Student: The target is a DinB-like domain-containing protein from the Bacteroidota/Chlorobiota group: MSNEKTKALIKTYQMARNLSNYYISKMEGIDIHKVYEVNGVQMNSAYWILAHLVWTEHFLIVEGIGGESMGIEWLNDFGFGSAPDKIRNKPPIEEVKQRFEDVHNRSMDILNKLTDEQMKEGNNIEANFGGSKDKFHVLMHAIRHEPMHIGQLSWILKANGVRLT

The starting binder is this nanobody: QVQLVESGGGLVQAGGSLRLSCAASGSEIFYYGMGWYRQAPGKQREVVATSLSPLFIDYADSVKGRFTISRDNDKNTVDLQMNNLKPEDTADYYCRAREISASRAGLKYWGQGTQVTVSS

Modelled complex:
């Protein structure tokens, strides 16, 4: 019946994505595969961050909320606990950017069709986020997760002399 | 593709403890949401504990505070520590791997099970 809560969360998620696109647009000209080391610890690369965001949106929204799969095989290496040095299949950055858009378009198609009642139903990935298995908490996790990784990207951009003004 | 073998089941007195272990081969558990399920005689299989990742762990209400799931990606194992066991915990216990890949979402692989009997 109502979809007011769902619309508010979708808008919040779209605002996060708009910010992500700004930082991603600033990656031109940097070594996206460089893995930085801080006190002997390997950090994430810009390439991994973008590919991981594609995996995460597909896992949380396309699978978790929509119950679907887009059949993008290379995403398998970019899930939980993945790292730049353990990637078996490394598609070109142009494909990663294309899938960033493709998965987002599918995610928006899925979310825009759902009511608040449907979003209270259990997710399809057996995930408990913040004490609930409903689809609302899956979307809330997507909202908080993407900016966290974009924050990591902003440090990489600064390390490459990119001004974020 | 992934094969799962459970061990550690047996007979234990109420209030006792057991540790179940699930050894995986043929694939790395890194690529799976892992879980423990149980089935008592005449009942449907039910979730006991899941580990989608080390950060995202969930338990059935009936076992919270008593059972702990843990994964060891280096040894390719998933364990279930079961403390303060009750007769109603008596069941066959199954390890499960769920594909979290974009291409094979939702595919599940099961072990053959290990029997746990809790005597009063």
């Amino acid at each position: 019946m109502s979809n007011e809560k769902t619309k508010a969360l979708i808008k919040t998620y779209q605002m996060a994505r708009n910010l992500s696109n700004y930082y991603i647009s600033k990656m031109e000209g940097i070594d996206i595969h460089k893995v930085y080391e801080v006190n002997g610890v390997q950090m994430n690369s810009a390439y991994w961050i973008l590919a991981h965001l594609v995996w995460t949106e597909h896992f949380l929204i396309v699978e978790g909320i929509g119950g679907e799969s887009m059949g993008i095989e290379w995403l398998n290496d970019f899930g939980f606990g993945s790292a730049p040095d353990k990637i078996r299949n490394k598609p070109p950055i142009e494909e990663v950017k294309q899938r960033f858009e493709d998965v987002h378009n599918r995610s928006m198609d899925i979310l825009n069709k759902l009511t608040d009642e449907q979003m209270k139903e259990g997710n399809n990935i057996e995930a408990n986020f913040g004490g609930s298995k409903d689809k609302f908490h899956v979307l809330m996790h997507a909202i908080r997760h993407e900016p966290m990784h974009i924050g990591q990207l902003s440090w990489i951009l600064k390390a490459n002399g990119v001004r974020l003004t | 593709q992934v094969q799962l073998v459970e061990s550690g089941g047996g007979l234990v007195q109420a209030g006792g403890s057991l540790r179940l272990s699930c050894a995986a081969s043929g694939s790395e558990i890194f690529y799976y949401g892992m879980g423990w399920y149980r089935q008592a005689p005449g009942k449907q299989r039910e979730v006991v504990a899941t580990s989608l990742s080390p950060l995202f762990i969930d338990y059935a209400d009936s076992v919270k505070g008593r059972f702990t799931i843990s994964r060891d990606n280096d040894k390719n194992t998933v364990d279930l520590q079961m403390n303060n066991l009750k007769p109603e915990d008596t069941a066959d216990y199954y390890c499960r791997a769920r594909e979290i890949s974009a291409s094979r979402a939702g595919l599940k692989y099961w072990g053959q099970g290990t029997q746990v009997t809790v005597s009063s």

How does it sit?

Tutor: All structures and binding effects here come from a prediction model, not from experiments. In the binder's CDR2 loop, L52 and F56 cover a largely hydrophobic patch including target F59, F80 and F129, joined by I100 from CDR3. Around this, binder R96, R98 and D58 make polar contacts with the target loop from N124 to K133, while binder S103 and R104 meet target E73.

Student: With that as the baseline, what do the replacements Y31I and L52V do?

Tutor: Predicted affinity decreases, and the design has no reliable pose. Y31 has no steady contact, but L52 rests against target F59, F80 and A127. The shorter valine may fall short of them, though neither replacement is isolated.

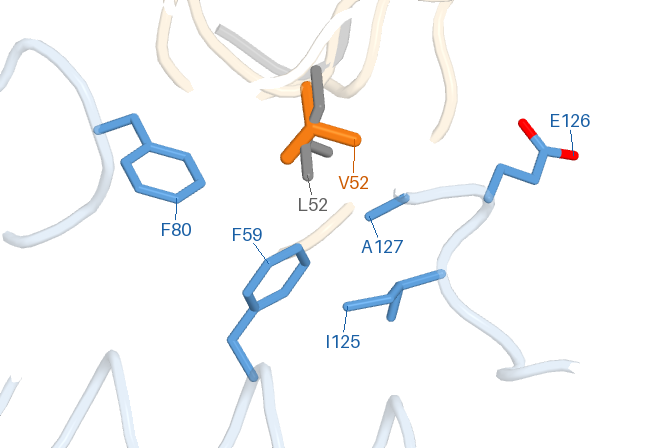
L52V near target F59, F80 and A127, with the old side chain gray, the new one orange and target residues blue. These views use one predicted model apiece and draw its polar contacts as dashes; some don't hold up in repeat predictions, and the text doesn't count them.

Student: What about Y31M, L52A, F56Y and S101D?

Tutor: Predicted affinity decreases sharply, and placement is uncertain. Alanine removes most of L52's packing surface, tyrosine adds a hydroxyl where F56 meets target F80, F129 and H141, and aspartate brings negative charge near target E63. Any of these could contribute.

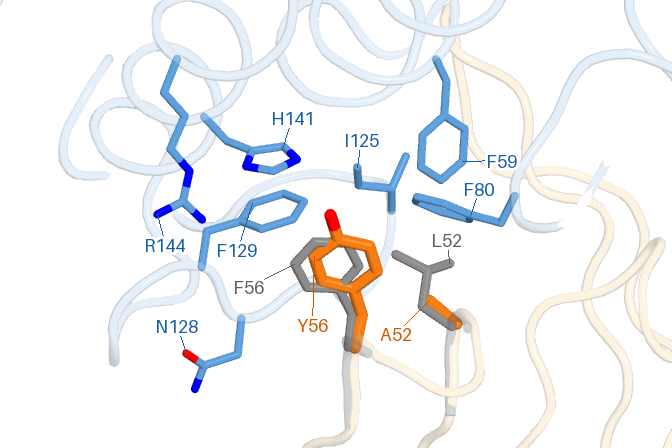
F56Y and L52A laid onto the earlier pose, near target F59, F80, F129 and H141.

Student: And T50A with I100S?

Tutor: Predicted affinity decreases, again without a dependable pose. T50 only grazes target E126, whereas I100 lies against target W55, F59 and F80. A small, polar serine probably suits those rings poorly, although T50A may also matter.

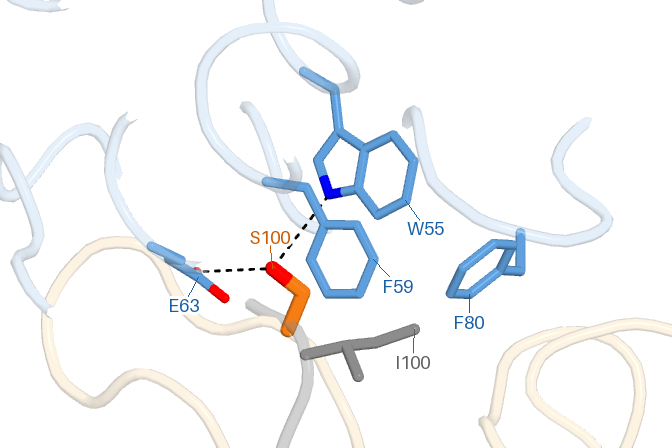
I100S beside target W55, F59 and F80.

Student: How do R98S and I100L fare?

Tutor: There is a large decrease in predicted affinity, and no trustworthy pose. Serine probably cannot reproduce R98's hydrogen bond to the target N124 backbone, while leucine reshapes the side chain facing the aromatic patch.

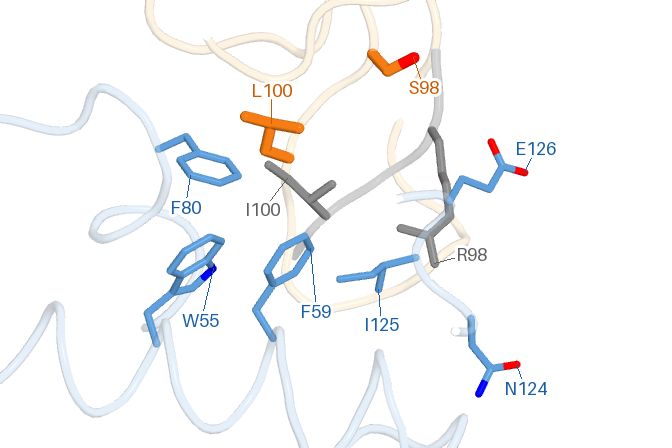
I100L and R98S with target F59, F80, N124 and E126.

Student: What happens with Y31K and G33S?

Tutor: Predicted affinity increases greatly, and this design becomes the baseline. Where glycine has no steady contact, S33 hydrogen-bonds to target E126. Binder R98 gains a salt bridge to the same glutamate, though F56 leaves target F80. Position 31 makes no steady contact either way, so better pairing of that carboxylate is the likelier explanation, but the replacements are not separated.

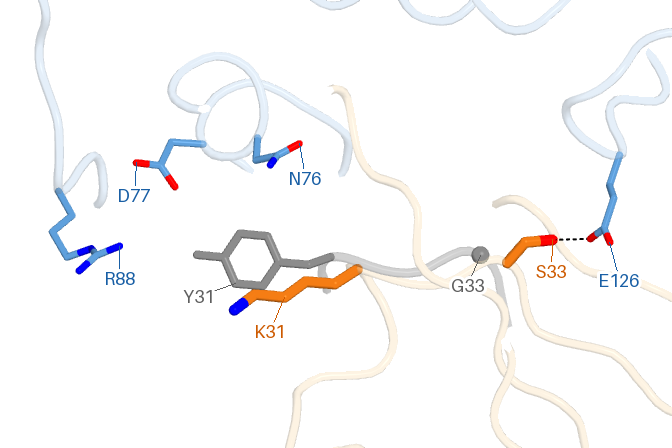
Y31K and G33S with target N76, D77 and E126.

Student: What about P54V and S103E?

Tutor: Predicted affinity decreases steeply, despite some new contacts elsewhere. Neither residue at 54 engages the target steadily. S103 hydrogen-bonds to target E73, and glutamate loses that bond while putting one acid near another.

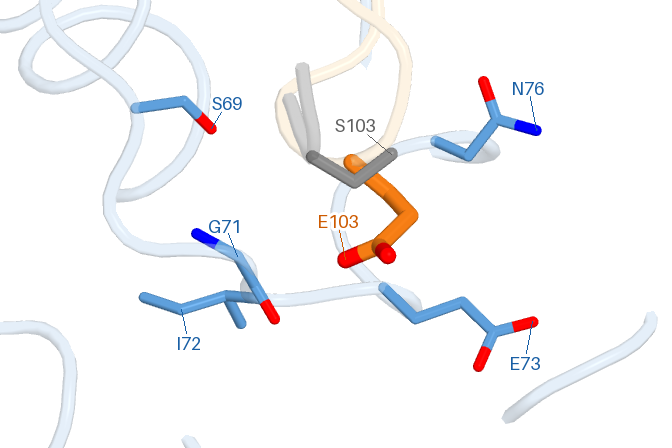
S103E near target G71, E73 and N76.

Student: And I57L alone?

Tutor: Predicted affinity increases, so L57 joins the baseline. Both isomers merely brush target N128, and the contacts do not explain the gain.

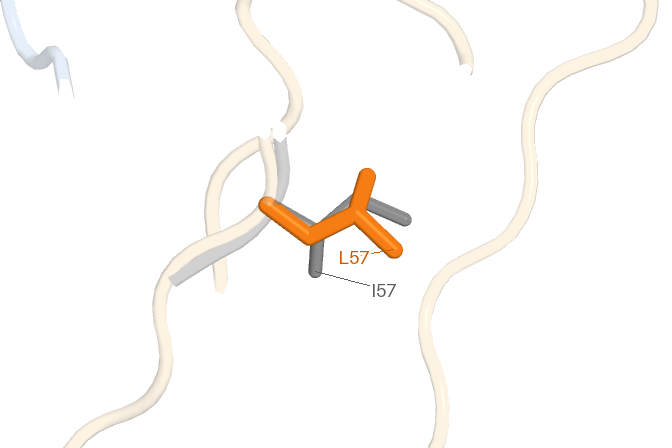
I57L, with no target residue close enough to draw.

Student: What does E99F do?

Tutor: It decreases predicted affinity. E99 has no steady target partner, and phenylalanine only skims target N76, perhaps leaving a hydrophobic ring with little to bury it.

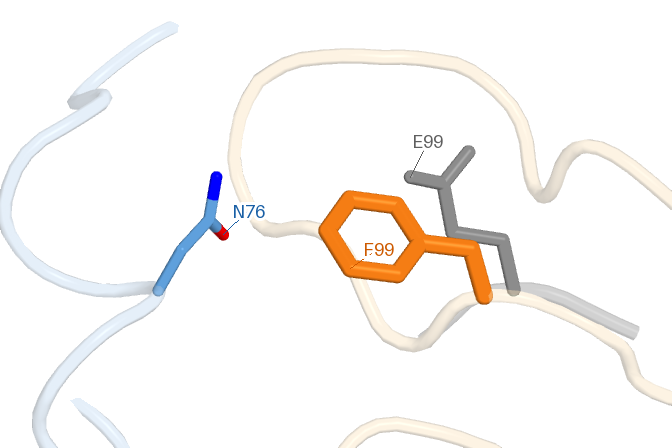
E99F beside target N76.

Student: How about A102L with A105R?

Tutor: This pair decreases predicted affinity. A102 touches target L75, and its backbone hydrogen-bonds to target S69, G71 and N76. L102 instead lies against target E63 and G67, with a backbone bond to E63, an exchange that may not repay the loss here. Position 105 has no steady contact before or after.

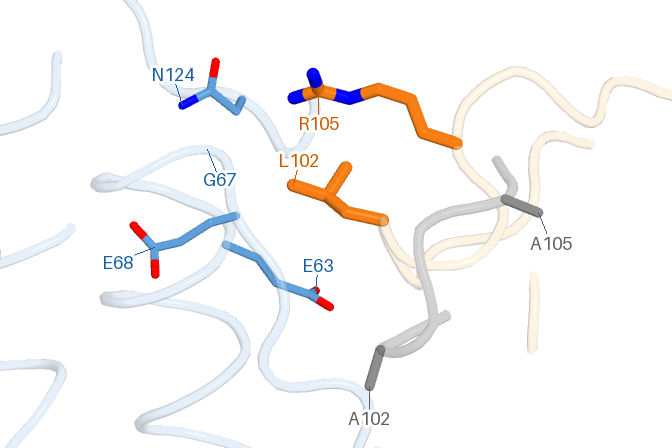
A102L and A105R near target E63 and G67, with the old binder laid onto the new pose.

Student: What does S103E do by itself?

Tutor: Predicted affinity decreases greatly. In this baseline S103 lightly touches target S69, G71 and N76. Glutamate presses against target E73, and binder A102 loses its contacts with target L75 and N76 while gaining a bond to target E63. Repulsion between the acids plausibly disturbs the loop.

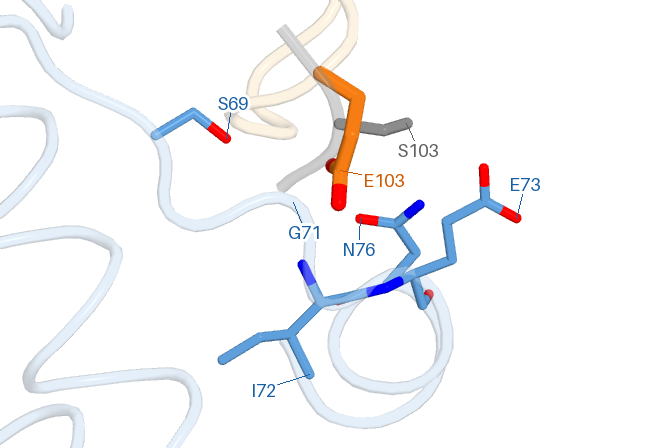
S103E among target S69, G71, E73 and N76.

Student: And I100L by itself?

Tutor: A decrease in predicted affinity follows. Isoleucine reaches both target F59 and F80, but leucine keeps only F59. Both are hydrophobic, so branching seems to matter in this version of the loop.

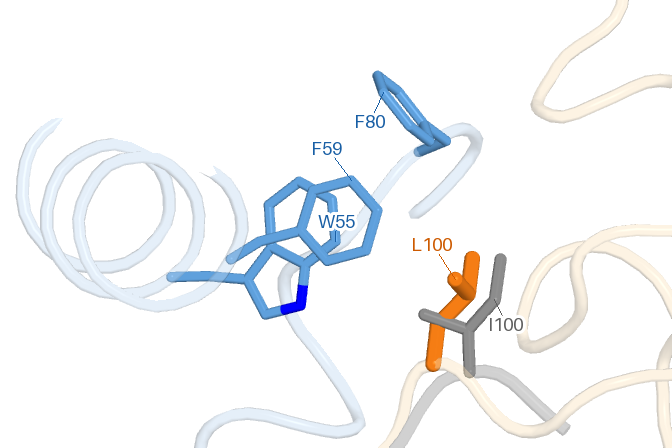
I100L with target W55, F59 and F80.

Student: What about F30Y?

Tutor: Predicted affinity is essentially unchanged, and the baseline keeps F30. Phenylalanine contacts target F80 and G81, and tyrosine only G81, so either ring seems tolerated.

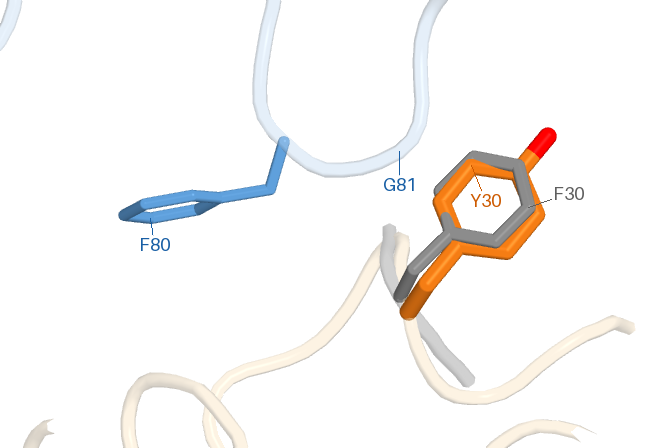
F30Y beside target F80 and G81.

Student: How do F30M, S53Y, L57Q and S103Y fare together?

Tutor: They decrease predicted affinity sharply. M30 and Y53 retain contact with target F80, Q57 still grazes target N128, and Y103 skims only target S69. Binder S101 even gains a hydrogen bond to target N76, so the contacts offer no clear cause.

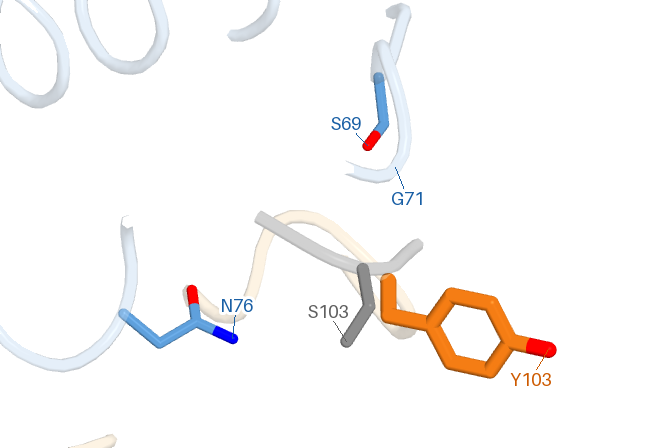
S103Y near target S69, G71 and N76.

Student: And I100L combined with S103E?

Tutor: Predicted affinity decreases heavily. L100 again loses target F80, and E103 sits close to the like charge of target E73. Binder Y37 gains a bond to target E126 and F56 regains target F80, apparently without compensating.

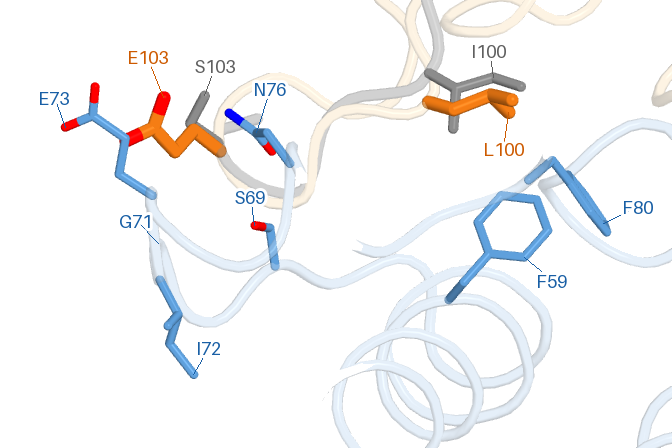
S103E and I100L with target E73, F59 and F80.

Student: What about E99F, I100L, A102L and A105R together?

Tutor: Predicted affinity increases, and all four enter the baseline. F99 now rests against target N76, L100 keeps target F59 but not F80, and L102 trades alanine's contacts for target E63 and G67. R105 has no steady partner. Elsewhere, binder K31 gains a salt bridge to target D77, F30 reaches target S82, and F56 regains target F80.

Separately, E99F, I100L and the A102L/A105R pair each lower predicted affinity. Together they may let CDR3 settle into an arrangement that suits them all.

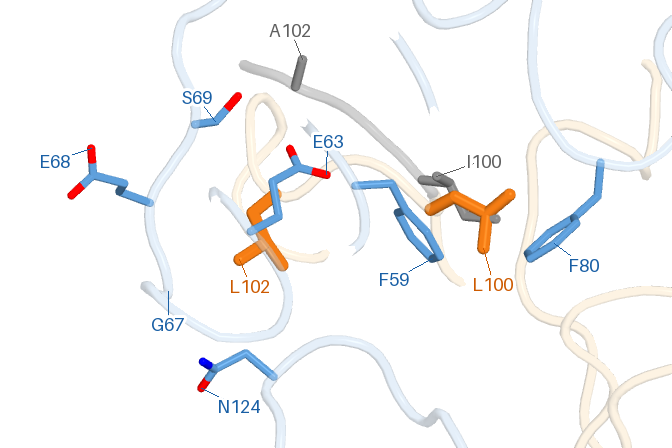
A102L and I100L near target F59, E63 and G67, with the old binder laid onto the new pose.

Student: What do L57D and R98P do?

Tutor: Predicted affinity decreases drastically, leaving no credible pose. Proline cannot form R98's salt bridge with target E126 and may distort the backbone. Aspartate adds charge where L57 brushes target N128, and could share the blame.

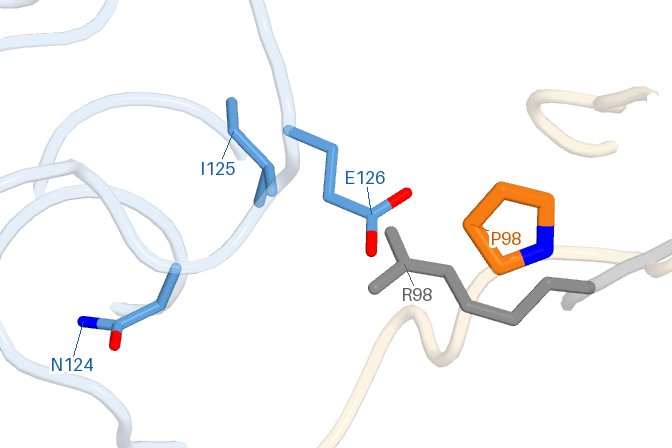
R98P near target N124, I125 and E126.

Student: And D58S with R98Y?

Tutor: The decrease in predicted affinity is large. D58 hydrogen-bonds to target N128 and pairs with target K133, while R98 pairs with target E126. Serine and tyrosine hardly touch those partners, suggesting that complementary charge matters at one or both positions.

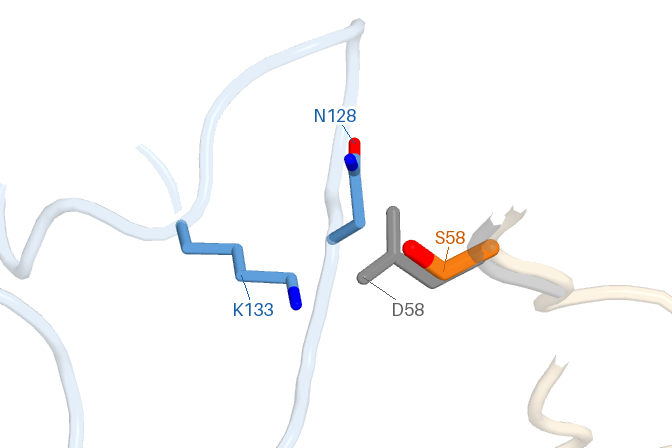
D58S beside target N128 and K133.

Student: What about L102K?

Tutor: Predicted affinity decreases strongly. Lysine keeps leucine's contacts with target E63 and G67, adding contact with target S69 and a hydrogen bond to the G67 backbone. The contacts do not explain the drop, though partly burying a charge may be costly.

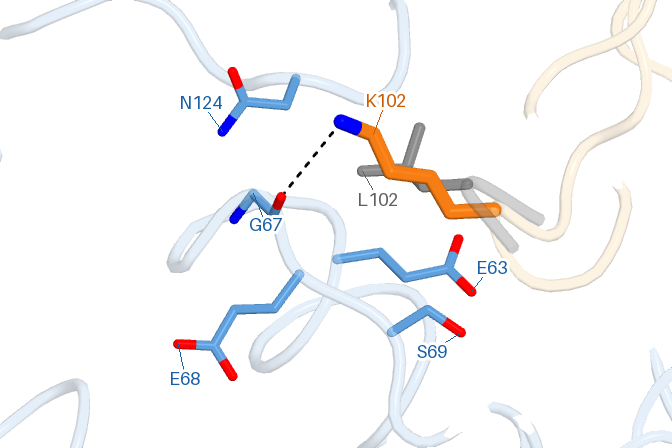
L102K with target E63, G67 and S69.

Student: Which design comes out best overall?

Tutor: The one carrying Y31K, G33S, I57L, E99F, I100L, A102L and A105R, with a confidently modelled interface and predicted affinity far above the start: QVQLVESGGGLVQAGGSLRLSCAASGSEIFKYSMGWYRQAPGKQREVVATSLSPLFLDYADSVKGRFTISRDNDKNTVDLQMNNLKPEDTADYYCRARFLSLSRRGLKYWGQGTQVTVSS

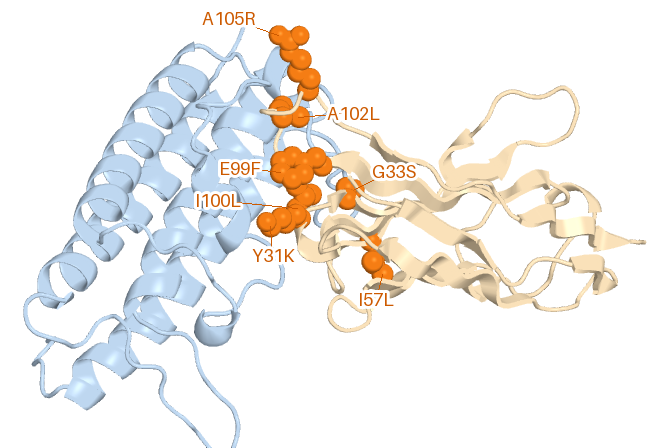
The final complex, with the target pale blue, the binder pale orange and side chains that differ from the start as orange spheres.

Student: So what does this target want from a binder?

Tutor: The predictions favor a hydrophobic center with complementary charges around it. Binder F30, L52 and F56 cover target F80, and a branched hydrophobic residue at 100 meets target F59. Target E126 takes a hydrogen bond from binder S33 and salt bridges from R96 and R98. Binder K31, D58, D74 and R104 pair with target D77, K133, K86 and E73, respectively.

In the binder, the predictions also favor leucine at 57, a small serine at 103, and F99, L100, L102 and R105 as a set. They disfavor glutamate at 103 beside target E73, lysine at 102, and designs that shrink the hydrophobic residues at 52 or 100 or give up R98.